Designing a minibinder for a nuclear transport factor 2 family protein

This site poses a mixed chemical problem. Methionines, alanines and a valine offer a greasy surface, while glutamates, aspartates and a lysine lie nearby, so a binder has to cover hydrocarbon without stranding charges away from water or a partner. The target is a nuclear transport factor 2 family protein, and the binder is a helical minibinder of 71 residues.

Target sequence: MSSAPPMTSTPSTSSTAPTTSAAAAKTTAGAIKRMEDLLHALGRGDLKTLCVIAGPAMKKAEAEGVGSCEKAFTGMLSMISAKQKSALRTATVDPAKVATHGGKVEVPASAIRASVTFTEAELGDTVLEYQGDNWYVVD

Starting binder: NEVEELFALLNEEERDIFRFRLYMFRKYIKTLRRRREAAGKPLTREEIRELFREYLREFREFIERWRRAAQ

Co-folded model of the target and the binder:
């Protein structure tokens, strides 16, 4: 004969949620991707993107007598060669050379992997900090 | 001084570029000083002067190109 009938069942709740791509990850990998976005924007001459990512750093520079962010990057772009701009469009960052200190991520010029070499004098040491919704260049 | 003399010869657009270039040089020296201190090889004033002279030479060459392109 058949076994006892089933009693009340407990329904399972599904917890699959869609992933949204609204905010950047607050991780070193997220900072590296932000730095790569900066390098690619520099190679494209994309002043709007440059001034978003480097907004905090350029506010400091403006306070020290540098003109607007757009003027500063226009000047910088006029000083780099077409070969250097092309190399920047596909540049990557070597994660092994990135340093993390007190919530900031430091990317030296030597961490940039590109078809040409960039010096410390040309690009300097870039410092990113997570502010609200994303990583920004603050130094 | 050399910086003031150069600055006086520049138009306003060129002065904006020069101000950014000086800002970048100061940033470069700050980083270099920090690294030299960590390596036990402090950066000397003479080394800074030589680096600055090279930076100014490169900027003068850029201004010559900039002015030719503006004609």
């Amino acid at each position: 004969m058949s076994s006892a009938p089933p009693m009340t069942s407990t329904p399972s709740t599904s917890s699959t949620a869609p992933t949204t791509s609204a905010a950047a990850a607050k991780t070193t990998a997220g900072a590296i991707k932000r730095m790569e976005d900066l390098l690619h924007a520099l190679g494209r001459g994309d002043l709007k993107t440059l001034c978003v990512i480097a907004g905090p750093a350029m506010k400091k520079a403006e306070a020290e007598g540098v003109g607007s962010c757009e003027k500063a990057f226009t000047g910088m772009l006029s000083m780099i060669s077409a070969k250097q701009k092309s190399a920047l469009r596909t540049a990557t960052v070597d994660p092994a050379k990135v340093a993390t200190h007190g919530g900031k991520v430091e990317v030296p010029a030597s961490a940039i992997r590109a078809s040409v070499t960039f010096t410390e004098a040309e690009l300097g040491d870039t410092v990113l900090e997570y502010q609200g919704d994303n990583w920004y260049v603050v130094d | 001084n050399e910086v003031e003399e150069l600055f006086a010869l520049l138009n306003e657009e060129e002065r904006d570029i020069f101000r950014f270039r000086l800002y970048m040089f100061r940033k470069y020296i700050k980083t270099l000083r920090r690294r030299r201190e960590a390596a036990g090889k402090p950066l000397t004033r003479e080394e800074i002067r030589e680096l600055f002279r090279e930076y100014l030479r490169e900027f003068r060459e850029f201004i010559e190109r900039w002015r030719r392109a503006a004609q």

Every structure and every change in binding here comes from computation, not measurement. Each step makes one replacement in the template, meaning the best design so far, and is judged against it. The first template is the starting binder.

1. Q: Does glutamine in place of Thr31 reduce the binder's affinity for the target? A: No, predicted affinity seems steady. Thr31, in the binder's second helix, rests against the target's Asp125. Glutamine keeps that contact and adds a hydrogen bond to the aspartate's backbone, but the binder's Arg34 loses its salt bridge to the same residue. Gain and loss may cancel, and threonine stays.

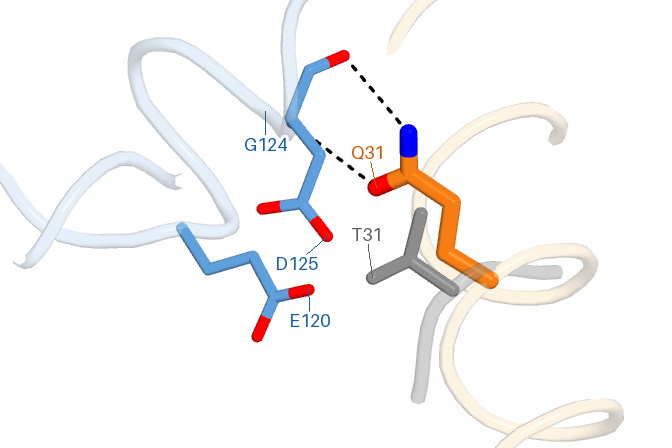
Glutamine in place of Thr31 near the target's Glu120, Gly124 and Asp125, with the old side chain gray, the new one orange and target residues blue. Only one of the repeated predictions is pictured each time, with dashes for its possible hydrogen bonds; the text follows the consensus of the predictions, so the two can differ.

2. Q: If I introduce arginine in place of Lys27, does binding go down? A: No, it is predicted to hold steady. Lys27, in the second helix, hydrogen-bonds to the backbone of the target's Asp125 and Asp139. Arginine keeps the positive charge and the bond to Asp125 only, which suggests that the link to Asp139 contributes little. The template keeps lysine.

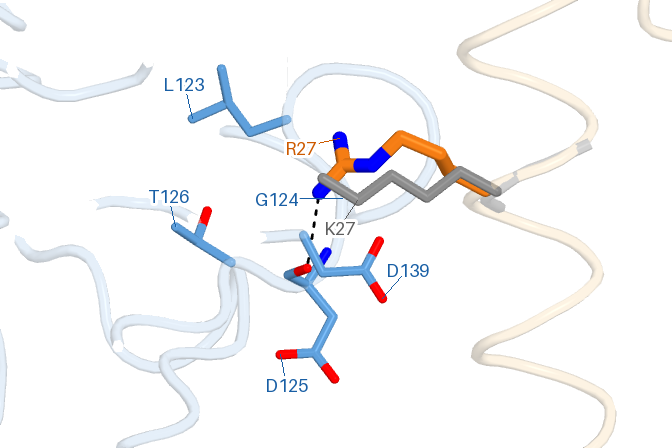
Arginine in place of Lys27, with the target's Leu123, Gly124, Asp125, Thr126 and Asp139.

3. Q: Does valine in place of Phe20 confer improved recognition of the target? A: Yes, modelled recognition improves. From the second helix, Phe20 lies against the target's Met58, Val66, Ala72 and Met76. Valine retains only Ala72 and Met76, but the binder's Asp16 now nestles against target Lys71, and its Ile17 against target Met79. A smaller hydrophobic group may let the helix settle more snugly. Val20 enters the template.

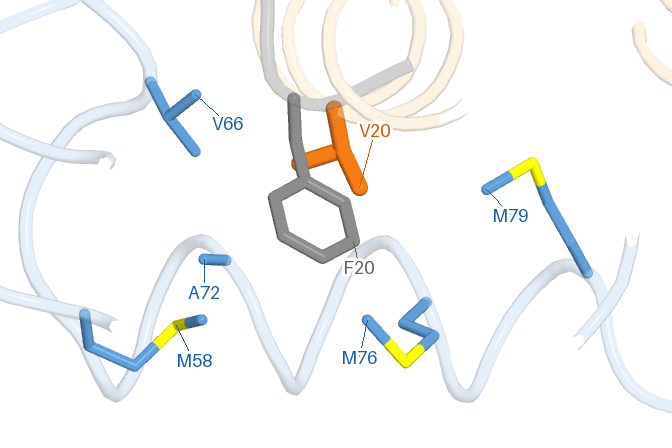
Valine in place of Phe20, with the target's Met58, Val66, Ala72, Met76 and Met79.

4. Q: Should lysine in place of Arg33 go into the affinity-maturation round? A: It is optional, as computed binding seems unaffected. Neither side chain makes a lasting contact with the target from this spot in the second helix, and the charge is conserved. The template is unchanged.

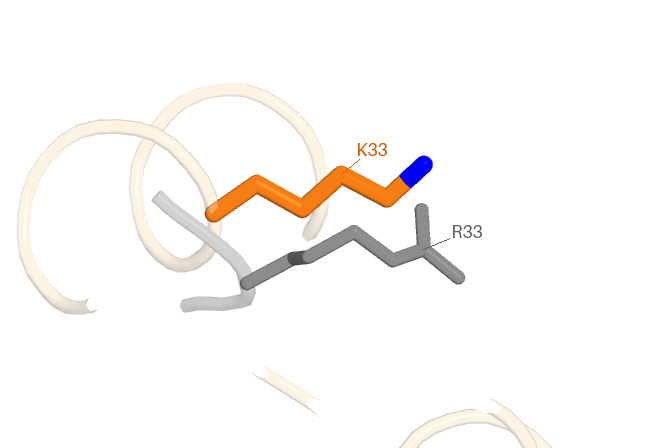
Lysine in place of Arg33, with no target residue near enough to be drawn.

5. Q: What is tyrosine in place of Asp16 likely to do to binding? A: The prediction is that it diminishes it. Asp16, early in the second helix, forms a salt bridge with the target's Lys71. Tyrosine touches target Val66 and Lys71 and hydrogen-bonds to their backbone and that of Ala72, while binder Arg35 gains a salt bridge to target Glu106. However, the charge pair with Lys71 is gone, and binder Val20 comes off Ala72. Those losses apparently outweigh the additions, so aspartate stays.

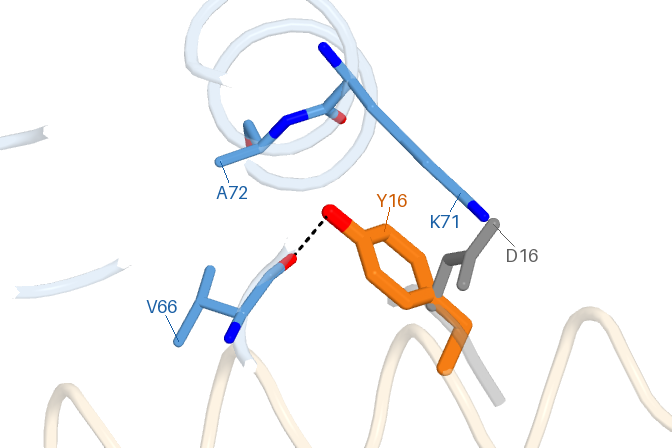
Tyrosine in place of Asp16, with the target's Val66, Lys71 and Ala72.

6. Q: Does asparagine in place of Val20 reduce the binder's affinity for the target? A: Yes, predicted affinity falls sharply. Valine sits against the target's Ala72 and Met76, whereas the asparagine variant cannot be placed on the target with confidence. The two residues are similar in size, so the likely trouble is a polar amide facing a greasy patch that poorly replaces its bonds to water. Valine remains.

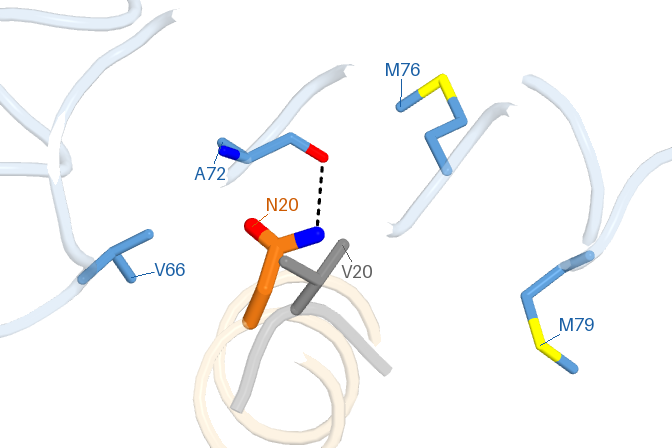
Asparagine in place of Val20, with the target's Val66, Ala72, Met76 and Met79.

7. Q: If I put methionine in place of Phe62, does binding go down? A: Yes, it is predicted to drop. Phe62 reaches from the binder's third helix to the target's Ser78 and Met79. Methionine holds on to Met79 alone. Though still hydrophobic, a flexible chain probably covers this surface less well than a broad, flat ring. Phenylalanine is kept.

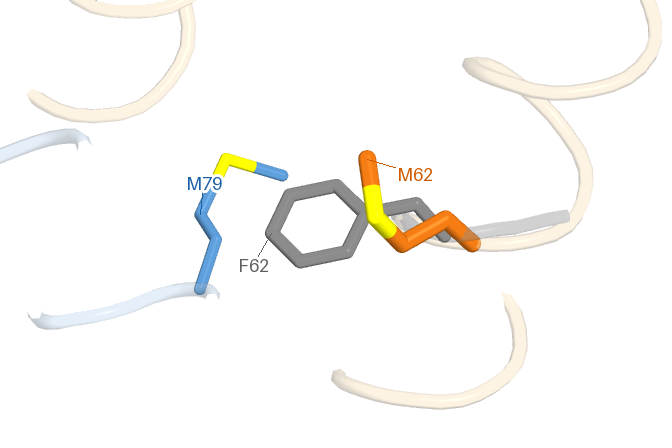
Methionine in place of Phe62 beside the target's Met79, with the old binder laid onto the new pose.

8. Q: Does lysine in place of Arg34 confer improved recognition of the target? A: No, computed recognition is essentially unaffected. Arg34, in the second helix, forms salt bridges with the target's Glu106 and Asp125, both on strands. Lysine pairs only with Glu106, yet that seems sufficient, perhaps because it preserves the positive charge beside this acidic surface. Arginine stays in the template.

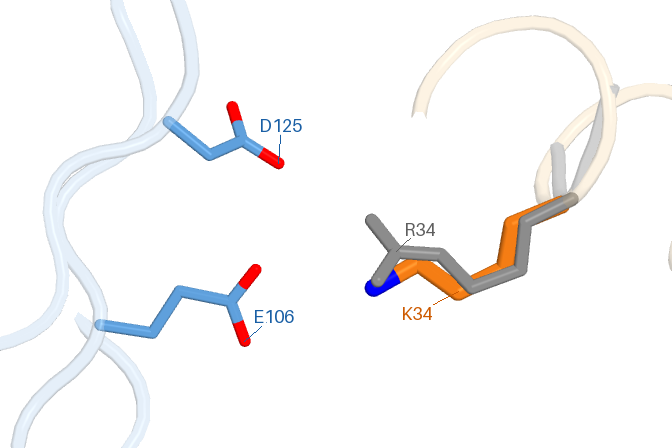
Lysine in place of Arg34, with the target's Glu106 and Asp125.

9. Q: Should valine in place of Arg21 go into the affinity-maturation round? A: No, it seems to undermine predicted binding severely. Arg21, in the second helix, leans on the target's Met79 without forming a salt bridge. With valine, no reliable bound arrangement emerges, so there are no new contacts to explain the loss. Valine branches close to the backbone, which might crowd this spot or unsettle the helix. The replacement is dropped.

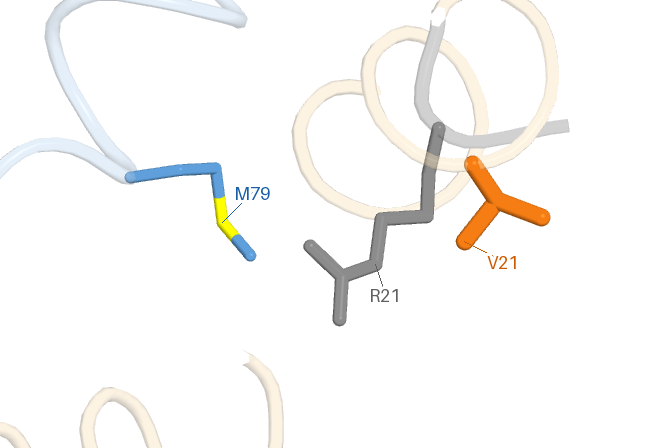
Valine in place of Arg21, with the target's Met79.

10. Q: What is glutamate in place of Tyr28 likely to do to binding? A: It is expected to weaken it. The ring of Tyr28, in the second helix, lies on the target's Glu120 and Ala121. Glutamate only grazes Ala121, and binder Arg35 loses its salt bridge to Glu120, although binder Lys27 picks up packing and a backbone hydrogen bond with target Asp139. Losing the ring probably hurts, and a negative charge near Glu120 may add repulsion. Tyrosine stays.

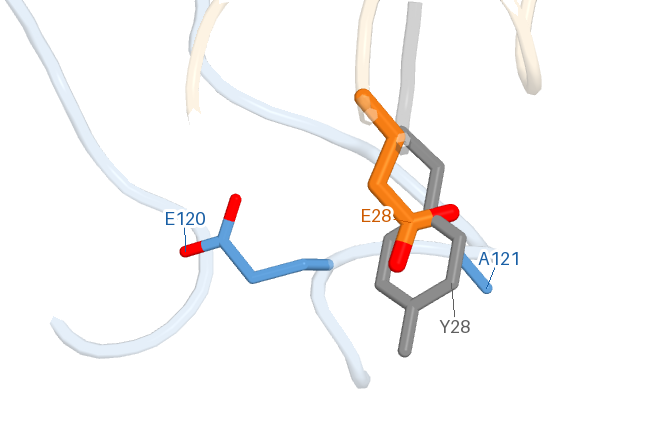
Glutamate in place of Tyr28, with the target's Glu120 and Ala121.

11. Q: Does isoleucine in place of Tyr28 reduce the binder's affinity for the target? A: Yes, modelled affinity seems to decrease. Isoleucine keeps tyrosine's contact with target Ala121 but misses Glu120, and a hydrogen bond from binder Lys27 to the backbone of target Asp139 does not make up for it. Since isoleucine is uncharged, the problem it shares with glutamate may be the missing flat surface. The template is unchanged.

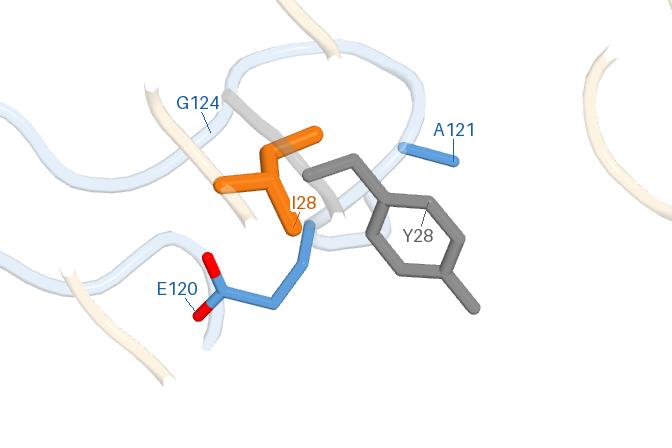
Isoleucine in place of Tyr28, with the target's Glu120, Ala121 and Gly124.

12. Q: If I introduce tyrosine in place of Val20, does binding go down? A: Yes, it drops in the prediction. Tyrosine keeps valine's contacts with target Ala72 and Met76 and adds Val66, while binder Lys27 again meets target Asp139 and bonds to its backbone. The added contacts do not explain the decline. As phenylalanine also trails valine here, an aromatic ring may be too bulky for the best fit. Valine is retained.

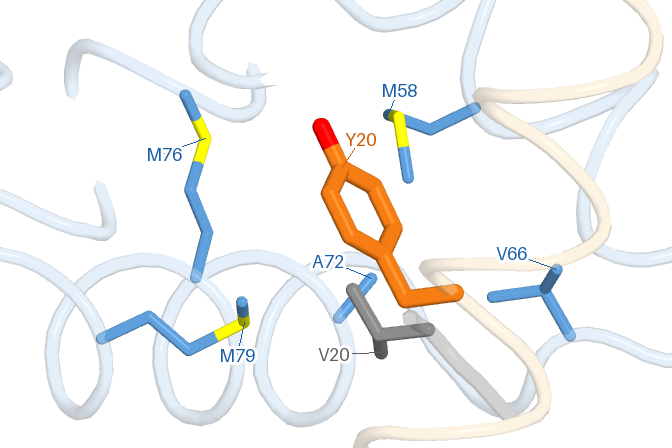
Tyrosine in place of Val20, with the target's Met58, Val66, Ala72, Met76 and Met79.

13. Q: Does aspartate in place of Tyr23 confer improved recognition of the target? A: No, predicted recognition becomes much worse. Tyr23, in the second helix, covers the target's Ala61, Glu64 and Val66. With aspartate, the binder finds no convincing position on the target. A short acid would leave that surface uncovered and could repel Glu64, though this step cannot separate the two effects. Tyrosine remains.

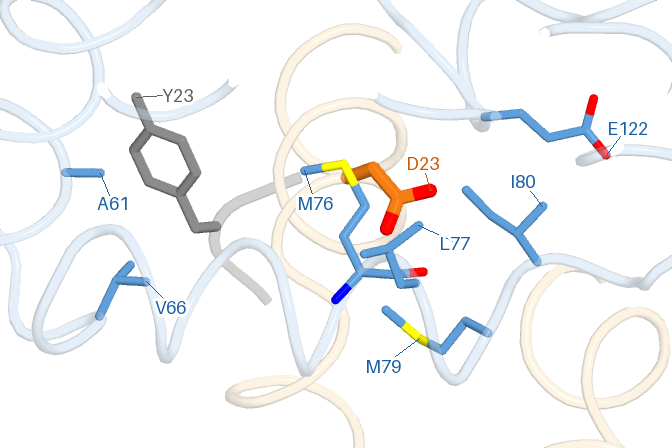
Aspartate in place of Tyr23, with the variant laid onto the earlier design's pose and target residues including Ala61, Val66, Met76, Met79 and Glu122.

14. Q: Should arginine in place of Trp66 go into the affinity-maturation round? A: Yes, it seems to boost predicted binding. Trp66, in the third helix, touches the target's Ser78 in the starting design but has no persistent target contact in the current template. Arginine has none either, so contacts do not account for the gain. A charged side chain may suit an exposed position better, or be drawn weakly toward the target's acids. Arg66 joins Val20 in the template.

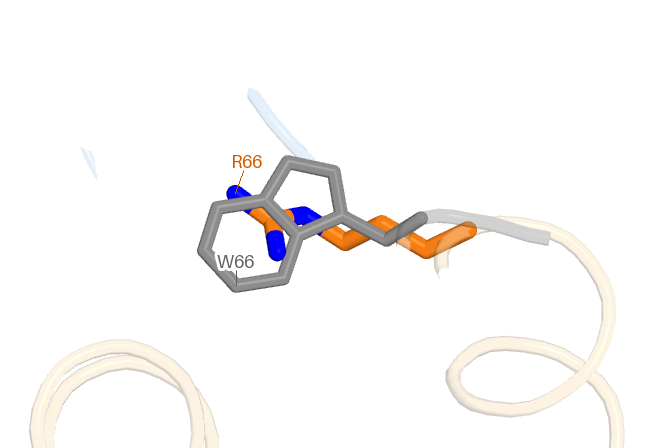
Arginine in place of Trp66, with no target residue within drawing range.

15. Q: What is valine in place of Phe62 likely to do to binding? A: It is predicted to diminish it greatly. Like methionine, valine keeps the ring's contact with target Met79 and gives up Ser78. In addition, binder Val20 loses a contact that it makes with Met79 in this template. The shorter side chain probably leaves a gap that loosens neighbouring packing too. Phenylalanine stays.

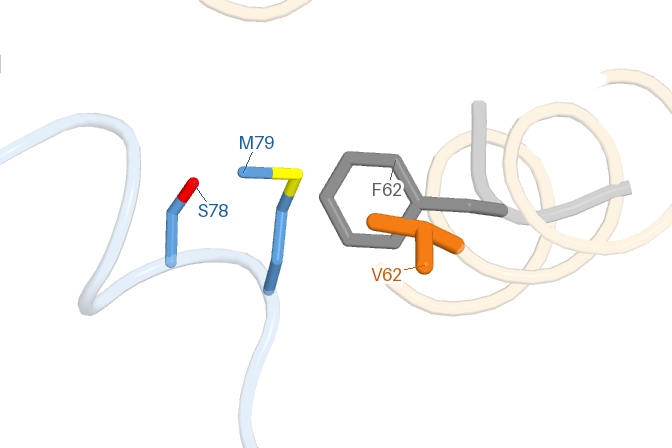
Valine in place of Phe62, with the target's Ser78 and Met79.

16. Q: Does phenylalanine in place of Tyr28 reduce the binder's affinity for the target? A: No, computed affinity seems steady. Phenylalanine lies on target Glu120 and Ala121 just as tyrosine does. Taken with glutamate and isoleucine, this suggests that the ring matters and the hydroxyl is dispensable. With nothing gained, the template keeps tyrosine.

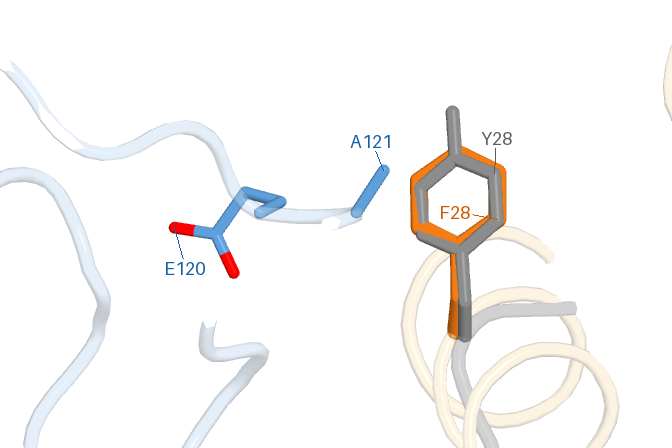
Phenylalanine in place of Tyr28, with the target's Glu120 and Ala121.

17. Q: If I put alanine in place of Arg21, does binding go down? A: No, it is predicted to go up. Alanine touches the target's Met79, as arginine does, so the long, charged side chain appears unnecessary. Unlike valine, which fares so poorly here, alanine is unbranched and favors a helix, and it may fit against the methionine without crowding. Ala21 enters the template.

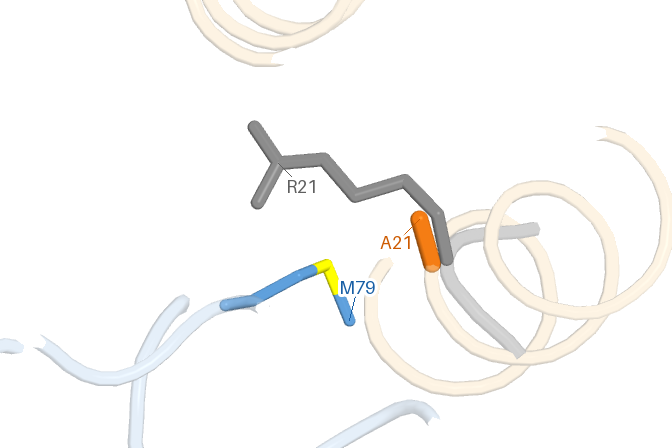
Alanine in place of Arg21, with the target's Met79.

The best design overall carries valine in place of Phe20, alanine in place of Arg21 and arginine in place of Trp66. It is predicted to bind far better than the starting binder, and its interface is modelled with confidence.

Final binder: NEVEELFALLNEEERDIFRVALYMFRKYIKTLRRRREAAGKPLTREEIRELFREYLREFREFIERRRRAAQ

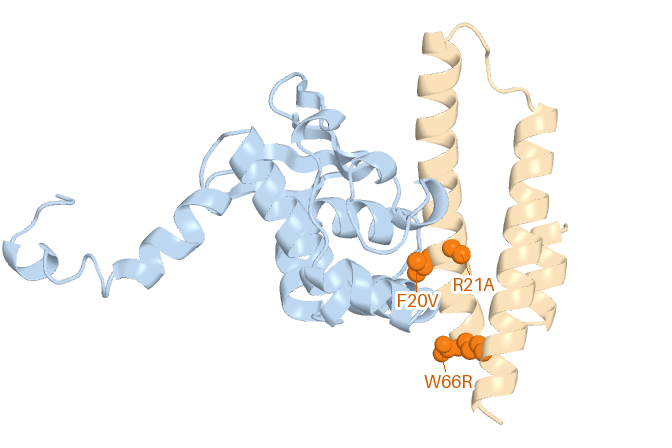
The whole final complex, with the target pale blue, the binder pale orange and the side chains that differ from the start as orange spheres.

What does this target want from a binder? Against its Ala72, Met76 and Met79, the predictions favor compact nonpolar side chains: valine at binder position 20 and alanine at 21. Binder Ile17 and Met24, neither of them varied, add packing on target Met79 and Met76 respectively. Around this core the predictions favor rings: tyrosine at 23 over target Ala61, Glu64 and Val66, tyrosine or phenylalanine at 28 over Glu120 and Ala121, and phenylalanine at 62 over Ser78 and Met79.

Complementary charges complete the modelled interface. Aspartate is favored at binder position 16, opposite target Lys71, and either arginine or lysine serves at 34, opposite Glu106. The binder's Arg26, Lys30 and Arg35, all untested, pair with the target's Glu64, Asp139 and Glu120 respectively. Positions 27, 31 and 33 tolerate the mild replacements tried, and arginine is favored over tryptophan at 66, away from the contact surface.

The predictions advise against a polar amide or a bulky ring at 20, valine at 21, acids at 23 or 28, giving up the ring at 28 or 62, and trading the salt bridge at 16 for the wider contacts of a tyrosine.